The target is an OmpA-like domain-containing protein from Weeksellaceae.

Target sequence: MPPLKDQWYNFDNVNFKMGSTNQLEAGSAEQVANLVAILKAYPDAKIKIGGYTDKTGDAAVNKEISQKRADFIKGELAKAGVGAQVVSAEGYGSEFAKVPAEASDEERAADRKMAVRFTK

Starting binder sequence: QRRYANASDSERAFAAFALNQAILAAERGGKEAFTRSMQIGIELFAELTGDPDDVRELRREFERQLRRLEQ

The predicted pose of the binder on its target:
Amino acid sequence: MPPLKDQWYNFDNVNFKMGSTNQLEAGSAEQVANLVAILKAYPDAKIKIGGYTDKTGDAAVNKEISQKRADFIKGELAKAGVGAQVVSAEGYGSEFAKVPAEASDEERAADRKMAVRFTK
Amino acid sequence: QRRYANASDSERAFAAFALNQAILAAERGGKEAFTRSMQIGIELFAELTGDPDDVRELRREFERQLRRLEQ
């Protein structure tokens, strides 16, 4: 698990369409734009991007999907001119998923997320 | 002058991000969602900065936004 001082903050309302690594659901572009505005206002701020999946499917595939999703968000930030403030973009796949794979889709949704960590 | 006088730029950016997240949470889940997001943001900010004056300042900003939602 990440260290306490580097706690992740969920990137609420940034969601990928099912199975996608480069298509965001409606509203997600606005949330990315909000993050861009914040990073421009604080040019010395640094962030890490993390991607997470639920427990369904193959662990290695989930790590790859989550990595591609994290890289996509970093790419969008770079296009907006704040890429230098992104220290890392890492996919963790299902490693930290808490909800069992046999649970309902609604229950598993809590594990499917993108997260931002602000670093010193 | 500068908000969160003893915070780093990353910590100030975190505070701005946390406020924005709570506002967006409220758009879907109202006051209850705002309050849950606020608590998470304050707790994390306190761990990041360790400065009680800066934490109080962030709490005041959250409370200002919450009052707007109640009106």

All structures and binding outcomes here are computed predictions, and none has been measured in an experiment.

Q: The starting minibinder is the first baseline, the design to beat. What does the replacement N20->S in its first helix do?

A: Predicted affinity stays about the same, and the baseline stands. Binder N20 rests against target N34, while the shorter serine hydrogen-bonds to it. Either small polar side chain appears to suit this polar neighbor.

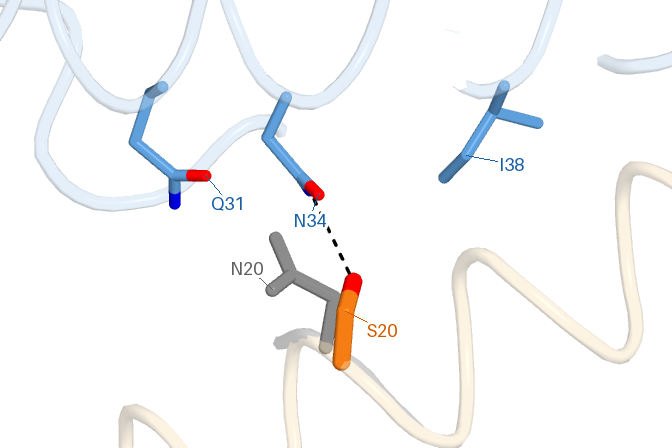
N20->S is shown near target Q31, N34 and I38, with the old side chain gray, the new one orange and target residues blue. These views use one predicted model apiece and draw its polar contacts as dashes; the text follows the consensus of the predictions, so the two can differ.

Q: How does the binder mutant E11->Q/A46->G fare?

A: It comes out level in the prediction and is not kept. Binder E11 only grazes target K120, and neither Q11 nor either residue at binder position 46 makes a steady contact. The binder adopts a different pose, which these contacts do not explain.

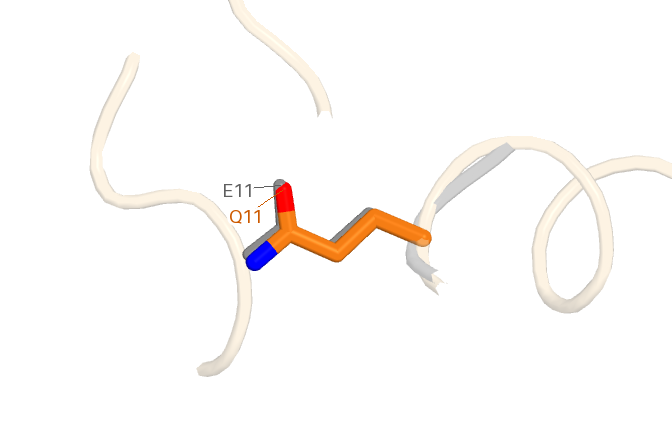
E11->Q is shown with the old binder laid onto the new pose and no target residue near enough to draw.

Q: What happens with R12->F/Q21->L in the binder's first helix?

A: Predicted affinity decreases sharply, and the mutant is dropped. In the baseline, binder R12 leans on target Y42, while binder Q21 touches target Y9 and hydrogen-bonds to target Q31 and the N10 backbone. The mutant has no reliable placement on the target. Leucine cannot make those side-chain bonds, but either replacement could be responsible.

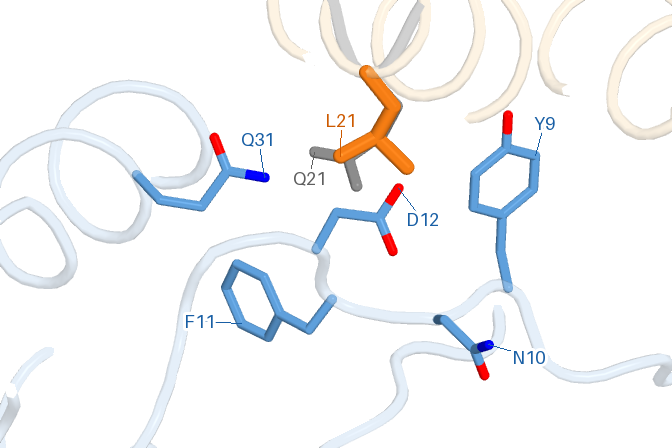
Q21->L is shown near target Y9, N10, F11, D12 and Q31, with the mutant laid onto the earlier pose.

Q: What follows from A13->M in the binder?

A: The mutant comes out behind in the prediction, so alanine stays. Binder A13 nestles against target Y42 and F118, whereas methionine meets target Y9 in a different pose. The space beside the two rings is probably too tight for a larger side chain.

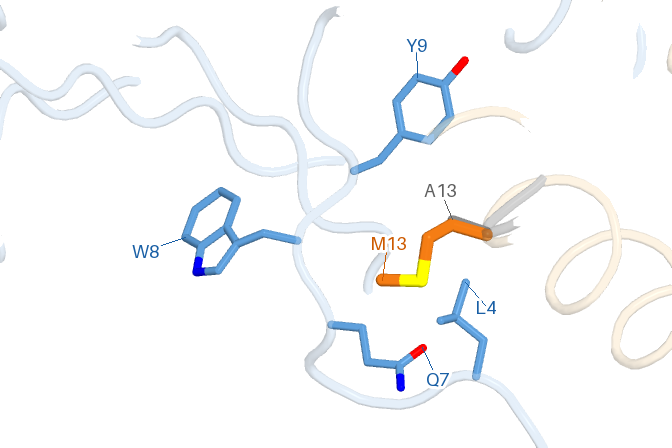
A13->M is shown near target L4, Q7, W8 and Y9, with the old binder laid onto the new pose.

Q: How does S37->K, in the binder's second helix, compare?

A: Predicted affinity increases, and this mutant becomes the baseline. Binder S37 hydrogen-bonds to target Y9 through both side chain and backbone. Lysine keeps the backbone bond, lies along the ring and forms a salt bridge with target D12. That charge pairing plausibly outweighs the lost hydrogen bonds, including those from binder Q21 to target Q31 and binder R28 to target N13.

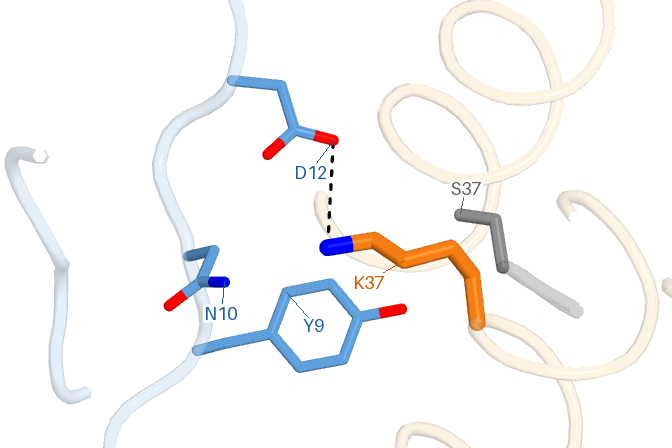
S37->K is shown with target Y9, N10 and D12.

Q: What does L24->S/L44->Y do on top of that?

A: It comes out ahead in the prediction, and both replacements join K37 in the baseline. In the first helix, binder L24 only brushes target N13 and Q31, while serine hydrogen-bonds to Q31. In the second, binder L44 touches target Q7 and Y9; tyrosine keeps both, reaches target L4 and hydrogen-bonds to the Q7 backbone. Binder K37 loses its backbone bond to target Y9. Both new hydroxyl-bearing residues look well matched to their surroundings, but neither can be credited alone.

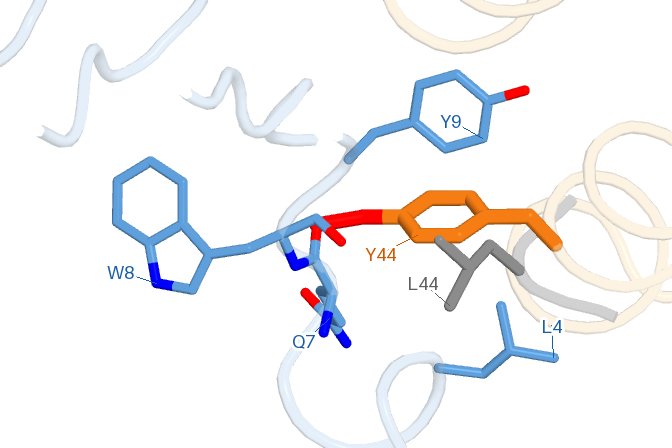
L44->Y is shown with target L4, Q7, W8 and Y9.

Q: What is the effect of F17->A in the binder's first helix?

A: Predicted affinity decreases steeply, and phenylalanine is retained. Binder F17 fills a hydrophobic patch formed by target Y9, F11, L35, I38 and F118, of which alanine reaches only F118. Hydrogen bonds from binder S24, R28 and Y44 also disappear, suggesting that the ring anchors the wider interface.

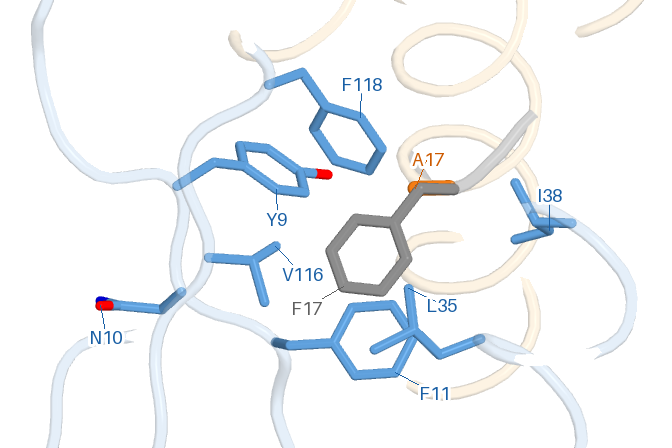
F17->A is shown with target Y9, F11, L35, I38, V116 and F118.

Q: And the neighboring binder replacement, A18->E?

A: This mutant falls far behind in the prediction and is discarded. Alanine and glutamate both make only glancing contact with target Y9, but in the mutant binder F17 loses that ring and binder Y44 loses its bond to the target Q7 backbone. A larger, charged group may disturb the fit around target Y9.

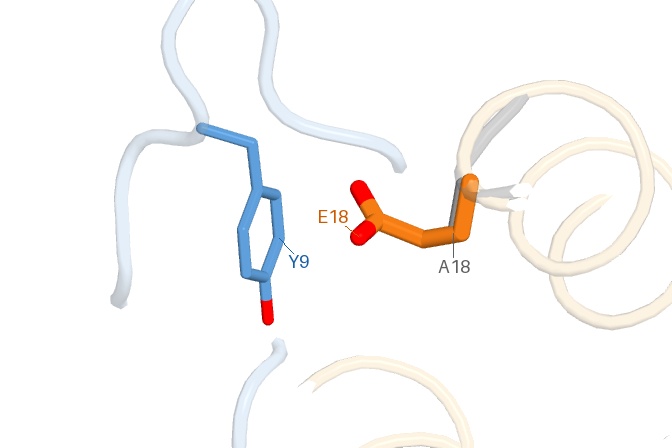
A18->E is shown beside target Y9.

Q: Binder D9 sits close to the like charge of target D44. What does D9->L do?

A: A large decrease in predicted affinity results, so aspartate remains. Binder D9 touches target Y42, D44 and A45 and hydrogen-bonds to the D44 backbone. Leucine merely touches D44, and binder S10 loses its bond to the target K46 backbone. The aspartate's fit and hydrogen bond seem to matter more than the repulsion.

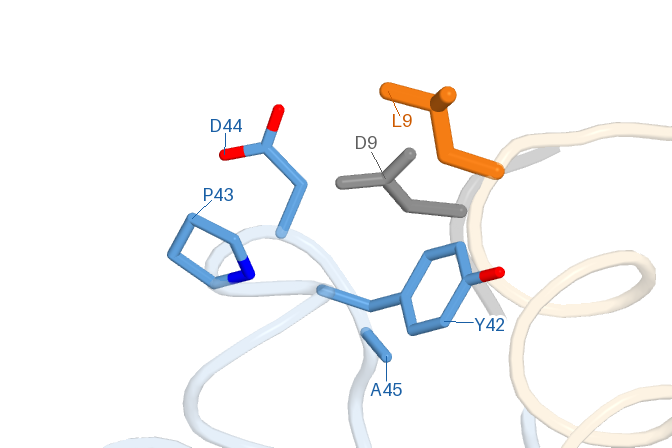
D9->L is shown with target Y42, P43, D44 and A45.

Q: How does L48->Q in the binder's second helix turn out?

A: In the prediction it comes out behind, and it is set aside. Binder L48 has no steady target contact, and glutamine just skims target K5 and K120. Elsewhere, binder D9 loses its bond to the target D44 backbone. Leucine may support the binder's own fold, though the contacts do not establish this.

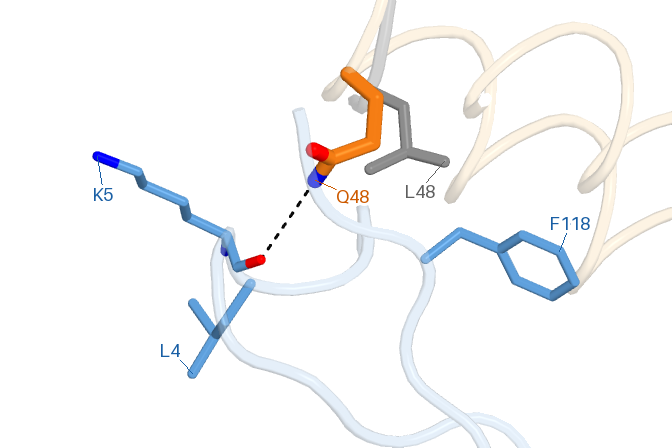
L48->Q is shown near target L4, K5 and F118.

Q: What about E43->D in the same binder helix?

A: Predicted affinity is essentially unchanged, as is the baseline. Both acidic side chains sit at the fringe of target L4, so shortening this one probably costs little.

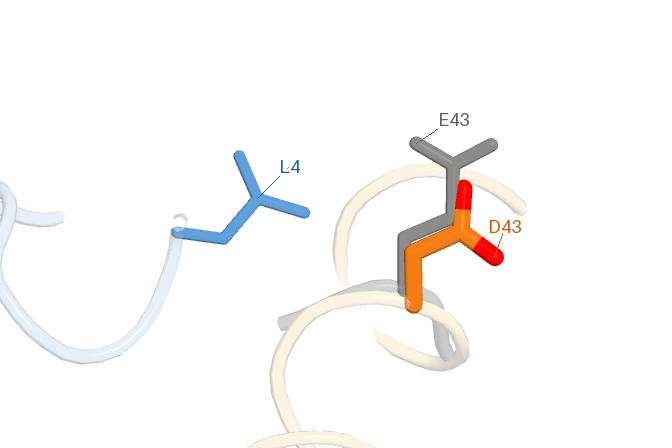
E43->D is shown near target L4.

Q: What happens when the binder carries Q21->M?

A: The prediction puts it level with the baseline, which keeps glutamine. Binder Q21 hydrogen-bonds to the target N10 backbone, while methionine lies against target Y9, F11 and D12. The added packing apparently makes up for the lost bond.

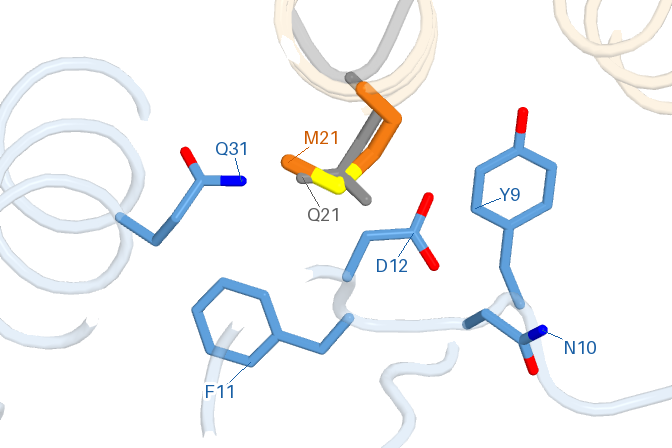
Q21->M is shown with target Y9, N10, F11, D12 and Q31.

Q: How does the binder respond to A13->I?

A: It comes out far behind in the prediction, and alanine is kept. Isoleucine preserves the contacts with target Y42 and F118 and adds target I38 and A45, but binder D9 loses its hold on target D44 and A45. As with methionine, extra bulk seems to keep the helix from seating closely.

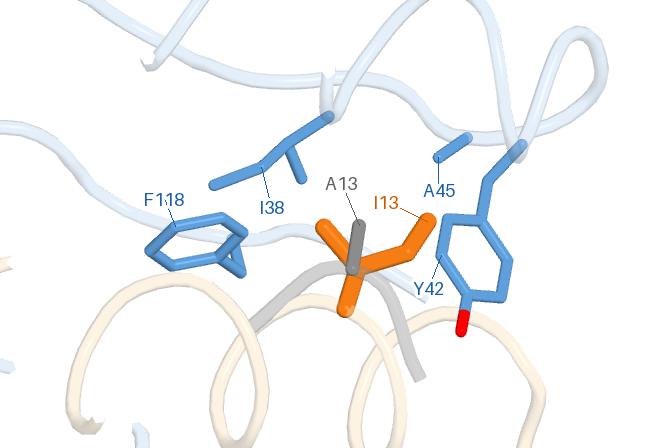
A13->I is shown with target I38, Y42, A45 and F118.

Q: What does F14->M do in the binder's first helix?

A: Predicted affinity decreases, so the baseline holds. Phenylalanine and methionine both contact target Y9 and F118, and the partners alone do not explain the difference. A flat, rigid ring may fit these aromatic residues better than a flexible chain.

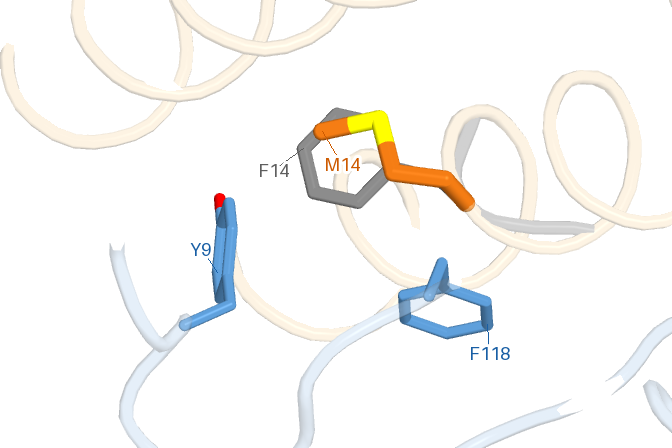
F14->M is shown with target Y9 and F118.

Q: How does binder R28->S compare with the baseline?

A: The two are about even in the prediction, and arginine stays. Binder R28 hydrogen-bonds to target N13, while serine makes no lasting contact. This peripheral bond appears to contribute little.

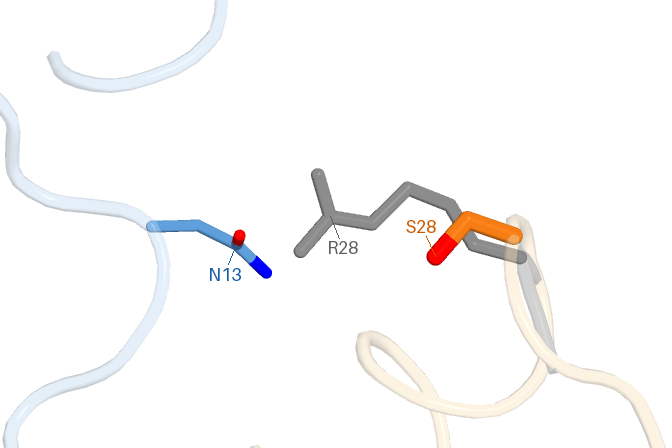
R28->S is shown near target N13.

Q: What is the outcome of the binder mutant R2->L/D9->E?

A: It comes out behind in the prediction and is not adopted. Binder position 2, in a loop, has no steady target contact with either residue. Binder E9 keeps target Y42 and the D44 backbone bond, still faces D44's like charge, and loses target A45. The longer acid may fit less snugly, but its effect cannot be separated from that of R2->L.

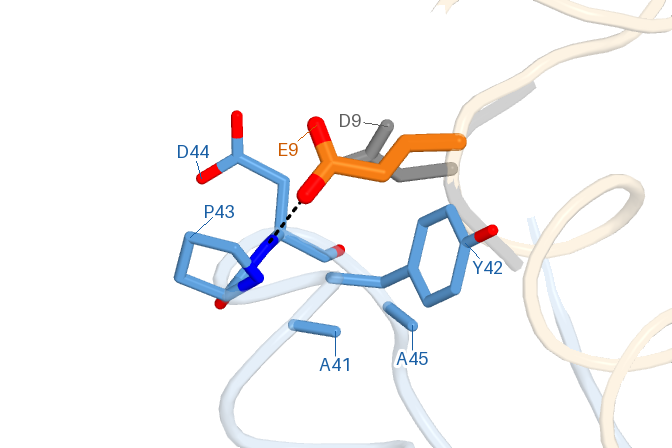
D9->E is shown with target A41, Y42, P43, D44 and A45.

Q: What does A18->L/N20->F do to the binder?

A: Predicted affinity decreases, and neither replacement is carried forward. Binder L18 presses on target Y9, which alanine hardly reaches. Binder F20 touches target N34 and I38 but gives up the hydrogen bond that N20 makes to N34 in this baseline. Binder Y44 also loses its bond to the target Q7 backbone, as with A18->E. Crowding, lost polarity or both could be the cause.

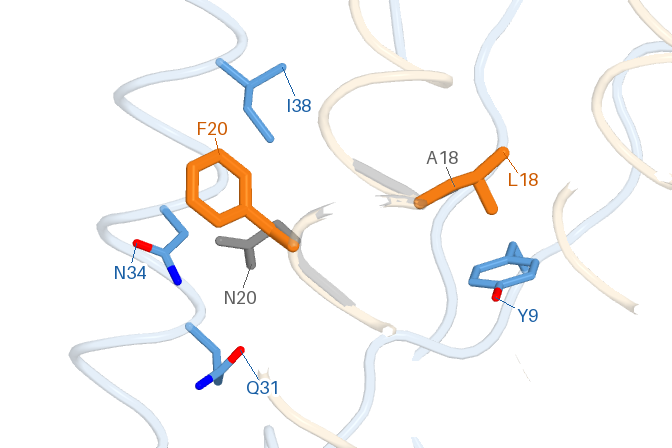
A18->L/N20->F is shown with target Y9, Q31, N34 and I38.

Q: How does Q21->E in the binder fare?

A: The prediction places it behind, leaving the baseline intact. Glutamate trades the bond to the target N10 backbone for one to the D12 backbone and touches target Y9 and F11. It also sits near target D12's negative charge, and binder S24 loses its bond to target Q31. Since neutral methionine is tolerated, repulsion is a likely explanation.

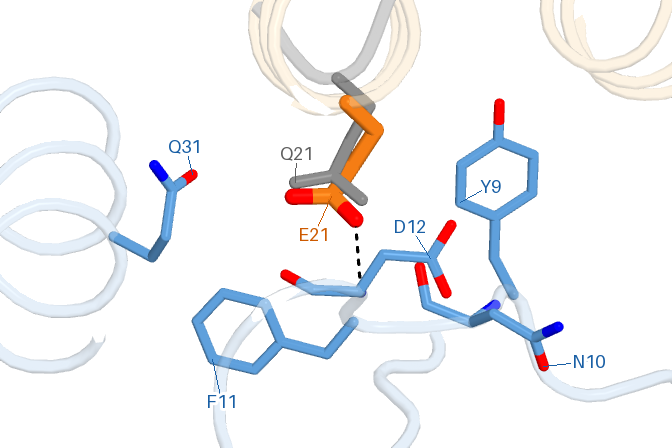
Q21->E is shown with target Y9, N10, F11, D12 and Q31.

The best design overall is L24->S/S37->K/L44->Y, which comes out far ahead of the start in the prediction and has a confidently modelled interface.

Final binder sequence: QRRYANASDSERAFAAFALNQAISAAERGGKEAFTRKMQIGIEYFAELTGDPDDVRELRREFERQLRRLEQ

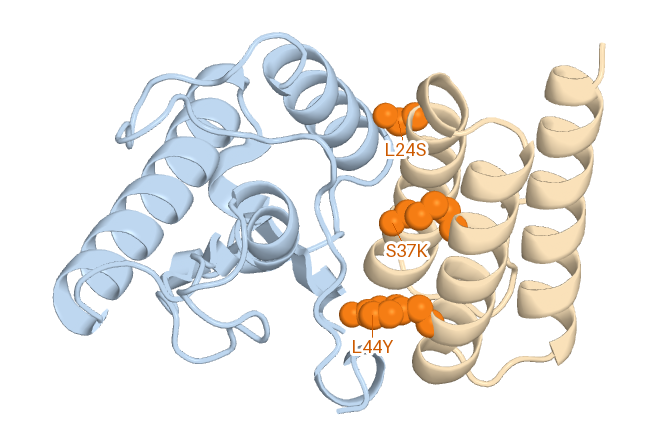
The whole final complex is shown with the target pale blue, the binder pale orange and the side chains that differ from the start as orange spheres.

Against this target, the predictions favor an aromatic core: binder F17 in the patch of target Y9, F11, L35, I38 and F118, with binder F14 against target Y9 and F118. Beside it they favor small residues, with binder A13 against target Y42 and F118 and binder A18 near target Y9.

Around that core, they favor binder D9 and S10 bonding to the target backbone at D44, K46 and T119, and a positive binder K37 paired with target D12. Binder S24 at target Q31 and binder Y44 at target L4, Q7 and Y9 are favored as a pair. Binder position 20 accepts asparagine or serine, position 21 accepts glutamine or methionine, and positions 28 and 43 tolerate the shorter residues tried.

The predictions argue against shrinking binder F17, swapping the F14 ring for methionine, enlarging A13, putting glutamate at position 18 or 21, replacing D9 with leucine, or replacing L48 with glutamine.